# A nanobody against a Chromobacterium DUF2513 protein

The starting design is a nanobody that rests all three CDR loops, and a little framework, against a DUF2513 domain-containing protein from Chromobacterium. Every structure and outcome here comes from computation, and nothing is measured. Numbering is sequential along each chain.

Target: MRRSKTVIKAMLQGIVKADGGNEKEVRTFIAEKTGAGTEEQDFHFALLEEAGFLSSRADGGPMRLAMGVTYTLTWKGHDLLDDLEASPLF

Starting nanobody: QVQLVESGGGLVQAGGSLRLSCAASERTYSIFAMGWFRQAPGKEREFVAAITRTGRITDYADSVKGRFTISRDNNKNTISLQMNSLKPEDTAVYYCAAYTWELRGGDFVPVIHWGQGTQVTVSS

Predicted structure:
């Protein structure tokens, strides 16, 4: 699977919009914005987190890990979003 | 379909140690967390420990904090549970769990996949 700047932009926008909201909310936004399915979103979340654009935390309690994690953008993540929003093609 | 293979169970005396392992067959990025649950005879399956994909976030049941350590191989979908200071109360079947997302009816829902379990018996 290859990187998609369209999915990445929607992902970063969705994380900022959620402002500490849950992962389900972010994934729904990405799907509505781009049509990206679960596997494509999984790939991009993992890629961006491994590359240091995203940070994550647990949403409390043992069962909260079963509901995913909460993402925030790192400094690099904000820089990337700024670059993508400046591009007319994305 | 996610397939999980546990290993490392067995019989150990109270105060002893045991290390469990679990390997997942799915792609590394498709499992967002993994963990361990246990079930003693006549009891409900209970949470033991969990670790996120990156290994940066761990969580433990209060009954095992300070005694059990969950870890993850960053290059593989493999987790381990180091169990120290074992007590007879830790006797159970230990199940590996893997957490994935699915899209169902327009909703993203988390799904837990279970291994077949490995027996841990702690004798007095």
């Amino acid at each position: 699977m290859r990187r998609s700047k369209t999915v990445i932009k929607a992902m970063l926008q969705g994380i900022v919009k959620a402002d500490g909201g849950n992962e389900k909310e972010v994934r729904t936004f990405i799907a509505e914005k781009t049509g990206a399915g679960t596997e494509e979103q999984d790939f991009h979340f993992a890629l961006l987190e491994e590359a240091g654009f995203l940070s994550s935390r647990a949403d409390g309690g043992p069962m909260r890990l079963a509901m995913g994690v909460t993402y925030t953008l790192t400094w690099k993540g904000h820089d990337l979003l700024d670059d993508l929003e400046a591009s007319p093609l994305f | 379909q996610v397939q999980l293979v546990e290993s490392g169970g067995g019989l150990v005396q109270a105060g002893g140690s045991l290390r469990l392992s679990c390997a997942a067959s799915e792609r590394t990025y498709s499992i967002f967390a993994m963990g361990w649950f246990r079930q003693a005879p006549g009891k409900e399956r209970e949470f033991v420990a969990a670790i996120t994909r990156t290994g940066r976030i761990t969580d433990y049941a209060d009954s095992v904090k300070g005694r059990f350590t969950i870890s993850r191989d960053n290059n593989k979908n493999t987790i381990s549970l180091q169990m120290n200071s074992l007590k007879p109360e830790d006797t159970a079947v230990y199940y590996c769990a893997a957490y994935t997302w699915e899209l169902r009816g327009g909703d993203f829902v988390p799904v837990i996949h279970w291994g077949q379990g490995t027996q841990v018996t702690v004798s007095s």

In CDR1, the binder's Arg27 forms a salt bridge with target Glu39. CDR2 meets a target strand and the helix bearing Glu49, while CDR3 reaches from target Glu23 across to Met67. Each variant is compared with the working design, the best so far.

1. Mutating Phe108 to Thr in CDR3 is expected to reduce affinity greatly. The ring lies against the target's helical residues Arg27, Thr28, Ala31 and Thr38. Threonine is probably too short to cover this patch, and the variant has no reliable placement.

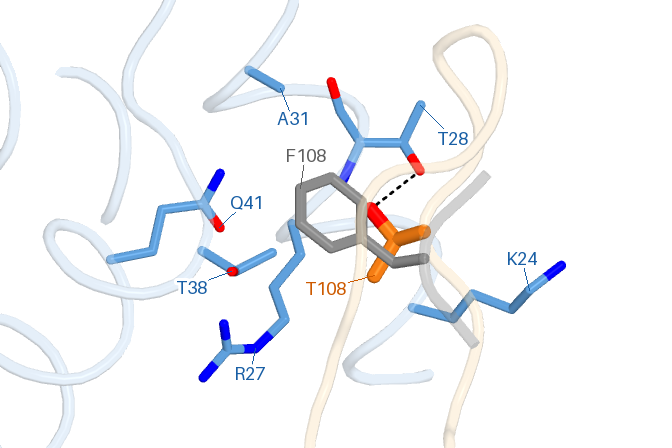
Phe108 to Thr near target Arg27, Thr28, Ala31 and Thr38, with the old side chain gray, the new one orange and target residues blue. Here and below, any dashes link polar atoms that lie close in one sampled model; a bond that most other predictions lack is treated as absent in the text.

2. With Tyr29 to Lys in CDR1, the modelled interface deteriorates sharply. Tyrosine rests on target Asp42 and Phe43, whereas the lysine variant cannot be positioned with confidence. A positive charge might suit Asp42, but it apparently cannot replace a flat ring beside Phe43.

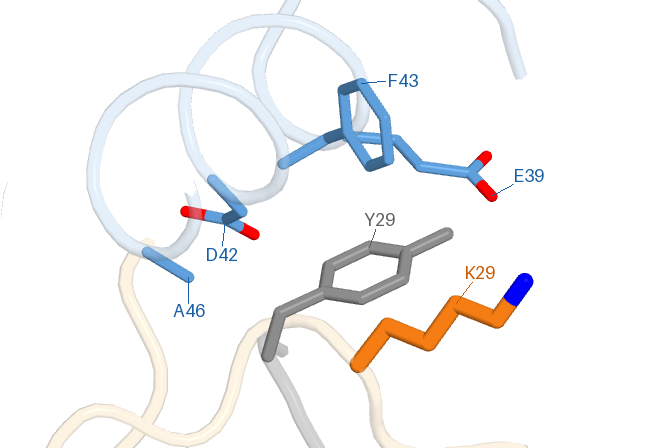
Tyr29 to Lys, overlaid on the earlier pose, near target Glu39, Asp42 and Phe43.

3. Ser30 to Lys, also in CDR1, gives a better predicted binder. Serine only grazes target Asp42. Lysine reaches Glu39, and the binder's Tyr29 gains contact and a hydrogen bond with that glutamate too. A long, positive side chain plausibly suits this acidic stretch. Lys30 enters the working design.

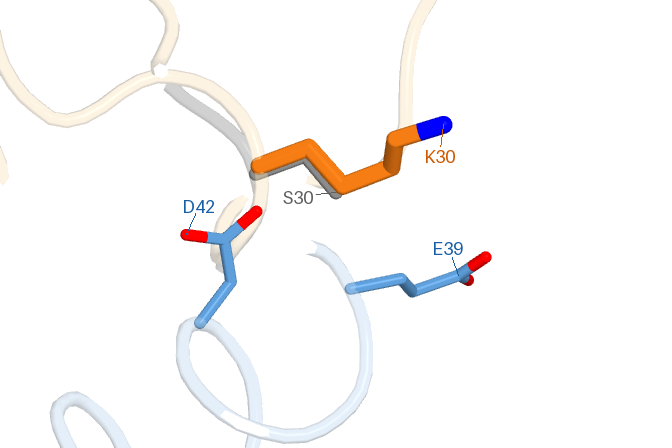
Ser30 to Lys near target Glu39 and Asp42.

4. Changing Tyr29 to Ser is predicted to destabilize the complex severely. Tyrosine now touches target Glu39, Asp42 and Phe43, and with serine no dependable pose emerges. Serine keeps a hydroxyl but presumably lacks the reach and surface of the ring.

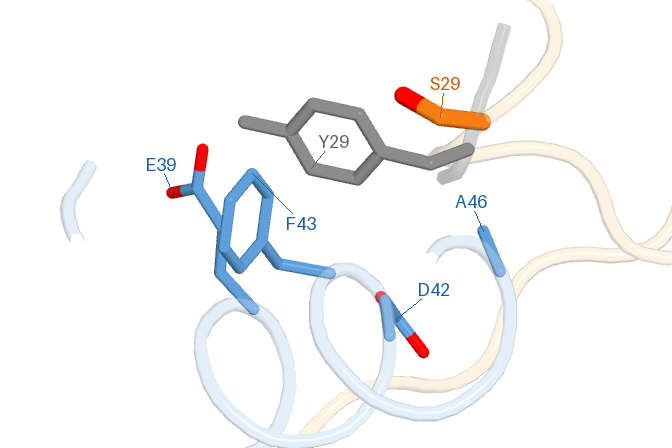
Tyr29 to Ser, overlaid on the earlier pose, near target Glu39, Asp42 and Phe43.

5. Tyr29 to Arg makes a much poorer predicted binder. The same tyrosine contacts are at stake, and placement is again uncertain. Since lysine, serine and arginine all fall short, the aromatic ring seems to matter more here than length, polarity or charge.

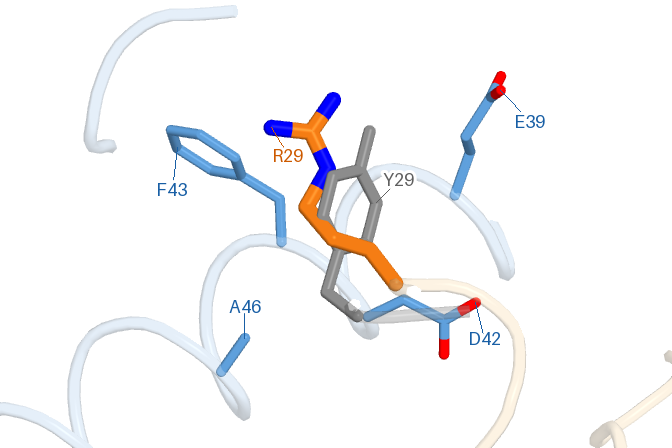
Tyr29 to Arg near target Glu39, Asp42 and Phe43.

6. Together, Ala50 to Val and Ile57 to Val in CDR2 and Tyr99 to His in CDR3 are expected to reduce affinity greatly. Ala50 has no consistent target contact, Ile57 lies along target Ser56, Arg57 and Ala58, and Tyr99 touches Ala66. The variant finds no clear pose. Shrinking two contacting side chains may be costly, but no single mutation can be blamed.

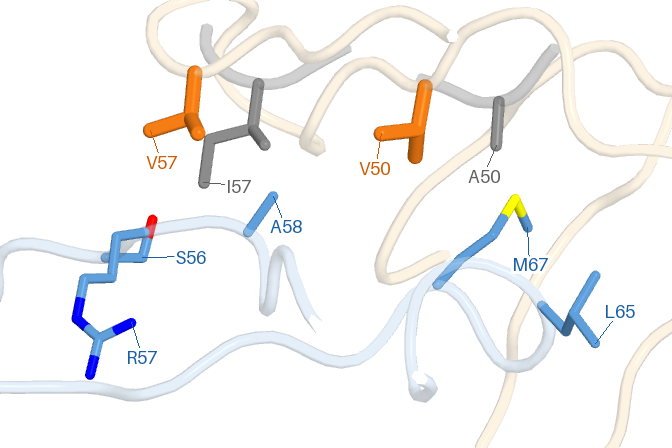
Ile57 to Val and Ala50 to Val near target Ser56, Arg57, Ala58, Leu65 and Met67.

7. When Phe108 changes to Asp, the modelled interface deteriorates badly. Aspartate could in principle pair with target Arg27, yet no trustworthy pose results. As with threonine, the likely problem is losing a broad nonpolar face against the target's helices.

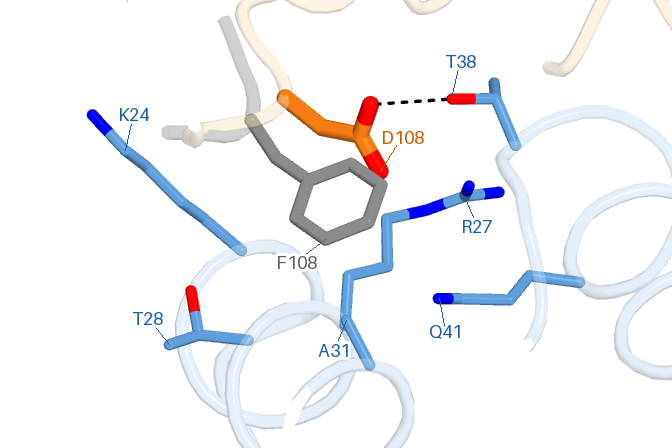
Phe108 to Asp near target Arg27, Thr28, Ala31 and Thr38.

8. Lys30 to Tyr is predicted to destabilize the complex strongly. Lysine contacts target Glu39, while the tyrosine variant has no settled position. Lost charge alone is an unlikely cause, because neutral serine is tolerated. A rigid, bulky ring may simply fit poorly here.

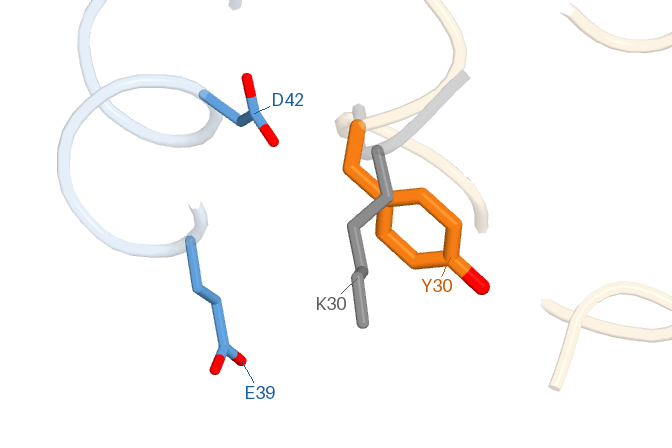
Lys30 to Tyr near target Glu39 and Asp42.

9. Mutating Thr54 to Ala in CDR2 is expected to enhance affinity. Both residues touch target Glu49, so the differences lie elsewhere. The binder's Arg56 gains a hydrogen bond to the backbone of target Ser56, its Thr58 meets Ala58, and its Ala33 meets Leu65. Meanwhile, binder Ile57 loses target Arg57 and binder Tyr99 loses Ala66. The smaller side chain perhaps lets the loop settle differently. Ala54 is carried forward.

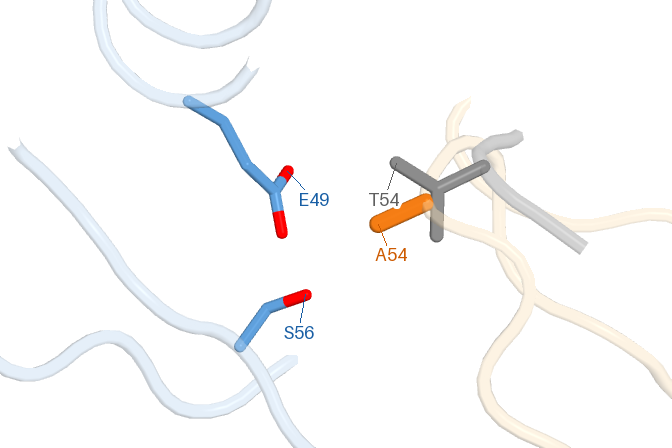
Thr54 to Ala near target Glu49 and Ser56.

10. Asp59 to Met in CDR2 leaves predicted affinity about the same. Aspartate just brushes target Gly61, whereas methionine lies against Gly61 and Leu65. Binder Ile57, Tyr99 and Pro110 gain contacts, but the new ones made by binder Arg56 and Thr58 disappear. Gains and losses seem to cancel, and the working design keeps Asp59.

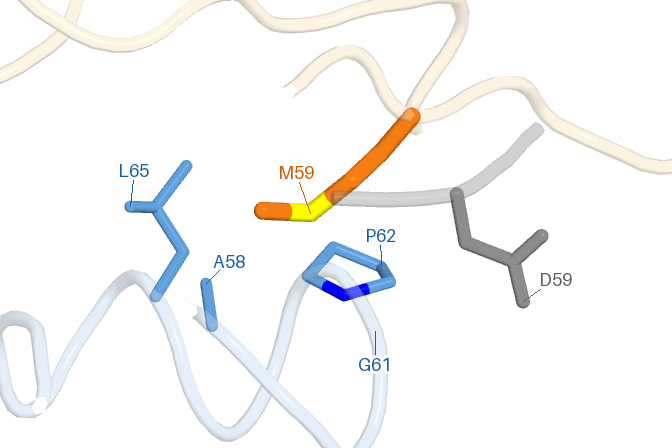
Asp59 to Met near target Gly61, Pro62 and Leu65.

11. With Lys30 to Ser and Phe32 to Tyr in CDR1, plus Thr52 to Leu in CDR2, the modelled interface improves. Ser30 gives up target Glu39 and again skims Asp42. Tyr32 keeps phenylalanine's contacts with the target loop at Gly68 and Val69, adds Leu65, and hydrogen-bonds to the backbone of Leu65 and Gly68. Leu52 sits against target Ser56 and Arg57, where threonine made only glancing contact with Ser56, Ala58 and Val69. Binder Tyr99 and Pro110 also pick up Ala66 and Met67, respectively. This variant alone cannot divide the credit, and all three mutations are kept.

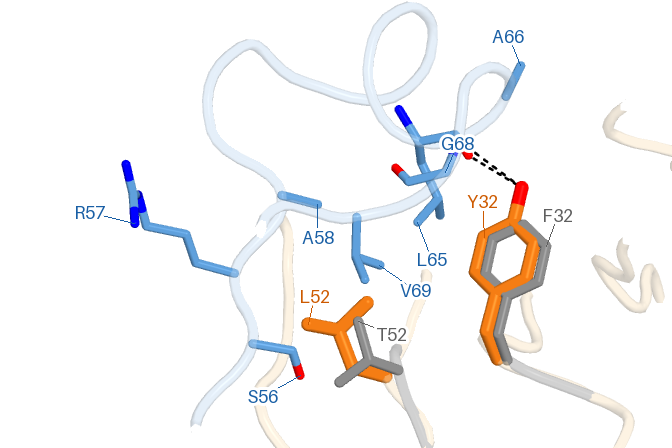
Phe32 to Tyr and Thr52 to Leu near target Ser56, Arg57, Leu65, Gly68 and Val69.

12. Reverting Tyr32 to Phe gives a poorer predicted binder. The ring still meets target Gly68 and Val69, but both backbone hydrogen bonds and the Leu65 contact vanish, although binder Leu52 gains Val69. Because the mutation removes only the hydroxyl, that group probably supplies part of the preceding gain.

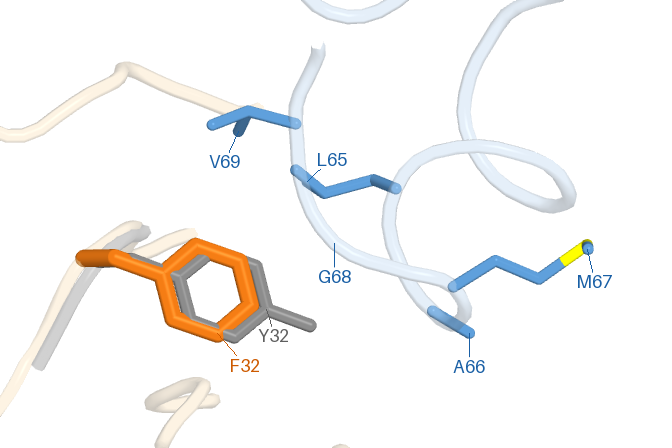
Tyr32 to Phe near target Leu65, Gly68 and Val69.

13. Tyr99 to Leu in CDR3 is expected to reduce affinity steeply. Tyrosine covers target Leu65 and Ala66, and the leucine variant cannot be reliably placed. Being hydrophobic is apparently not enough, and this patch may need tyrosine's length and flat shape.

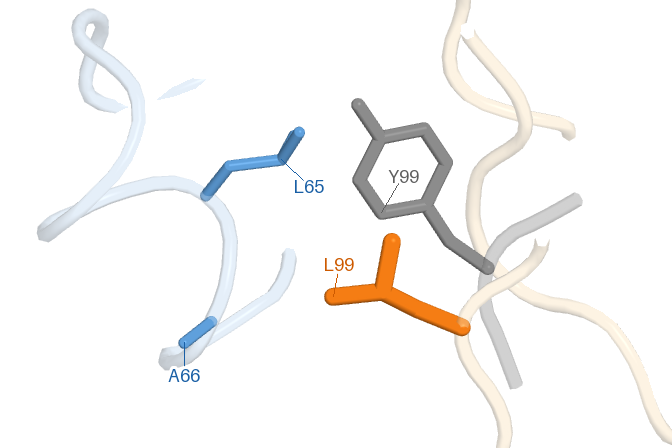
Tyr99 to Leu near target Leu65 and Ala66.

14. Changing Trp101 to Ala in CDR3 makes a far poorer predicted binder. Tryptophan hydrogen-bonds to target Glu23 and spans Glu23, Lys24, Arg27, Met67 and Gly68. A methyl group can neither donate that bond nor bridge these segments, which likely explains why the pose becomes uncertain.

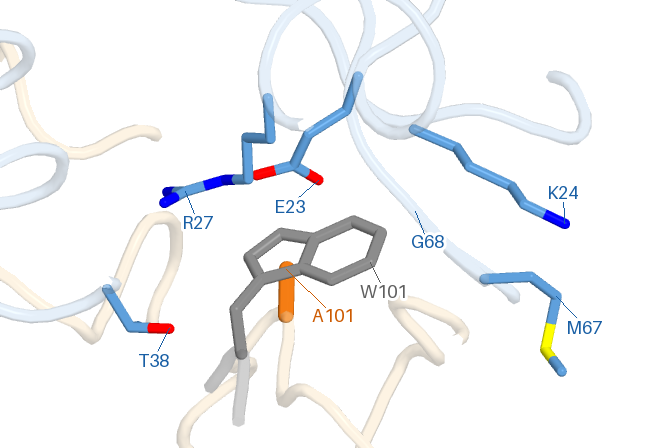
Trp101 to Ala near target Glu23, Lys24, Arg27, Met67 and Gly68.

15. Combining Tyr32 to Phe with Leu52 to Phe and Thr58 to Ile in CDR2 is predicted to destabilize the complex greatly. The nanobody shifts, and Phe32 retains only target Gly68. Phe52 leaves target Ser56 and Arg57 for Ala58, Met63 and Val69, while Ile58 loses threonine's faint contacts. Binder Arg53 trades its salt bridge with target Glu49 for one with Asp42 and approaches the like-charged target Arg27. The loss exceeds that of Phe32 alone, so the CDR2 mutations probably contribute, perhaps through added bulk.

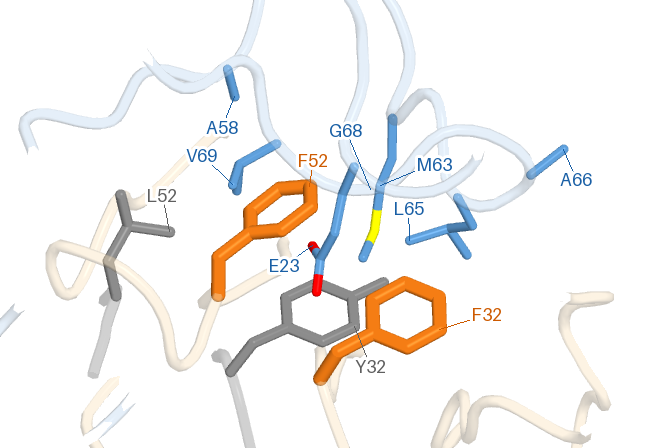
Leu52 to Phe and Tyr32 to Phe near target Ala58, Met63, Gly68 and Val69.

16. With Arg27 to Tyr and Tyr32 to Phe in CDR1, plus Phe108 to Gln in CDR3, the modelled interface deteriorates drastically. The mutations remove the groups that form the salt bridge to target Glu39, the hydrogen bonds to the target backbone, and the ring contact with Thr28 and its neighbours. No convincing pose remains. This fits the other results at positions 32 and 108, but leaves the importance of binder Arg27 unresolved.

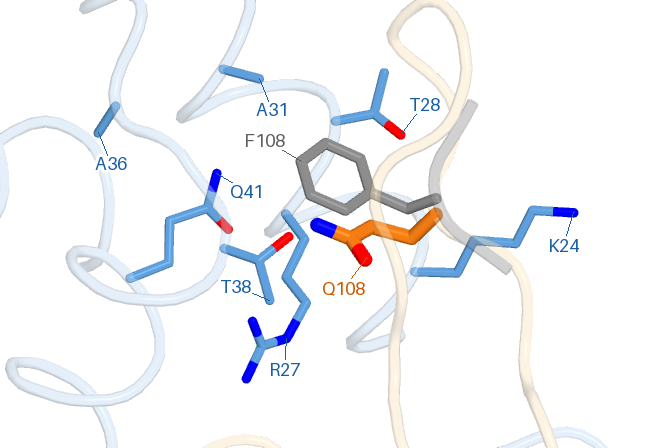
Phe108 to Gln near target Arg27, Thr28, Ala31, Thr38 and Gln41.

The best design overall is variant 11, which differs from the start by Phe32 to Tyr, Thr52 to Leu and Thr54 to Ala. It is a far better predicted binder, with a confidently modelled interface.

Final nanobody: QVQLVESGGGLVQAGGSLRLSCAASERTYSIYAMGWFRQAPGKEREFVAAILRAGRITDYADSVKGRFTISRDNNKNTISLQMNSLKPEDTAVYYCAAYTWELRGGDFVPVIHWGQGTQVTVSS

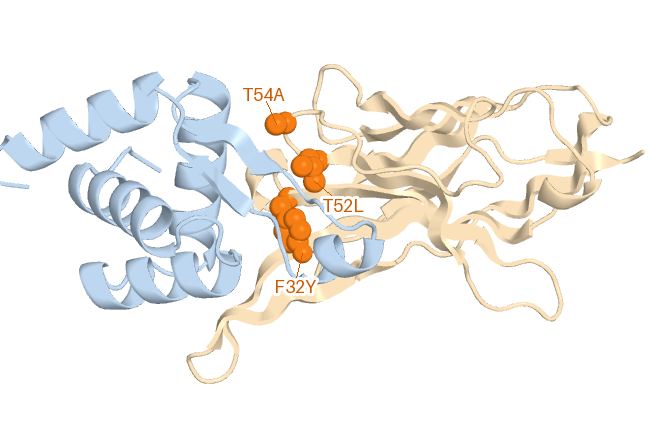
The final complex, with the target pale blue, the binder pale orange and side chains that differ from the start as orange spheres.

Against this target, the predictions favor an interface carried by binder aromatics: Tyr29 on target Asp42 and Phe43, Tyr99 on Leu65 and Ala66, Trp101 between Glu23 and Met67, and Phe108 across Arg27, Thr28 and Ala31. Binder position 32 prefers tyrosine, whose hydroxyl reaches the target backbone. In CDR2 they favor a small residue at 54 and accommodate leucine at 52, though its separate effect is unknown. Binder Arg27 and Arg53 pair with target Glu39 and Glu49, but neither is tested alone. Position 30 accepts serine or lysine, and 59 accepts aspartate or methionine. The predictions argue against replacing the key rings with small, aliphatic or charged side chains, against tyrosine at 30 and, more tentatively, against extra bulk at 52 and 58 together.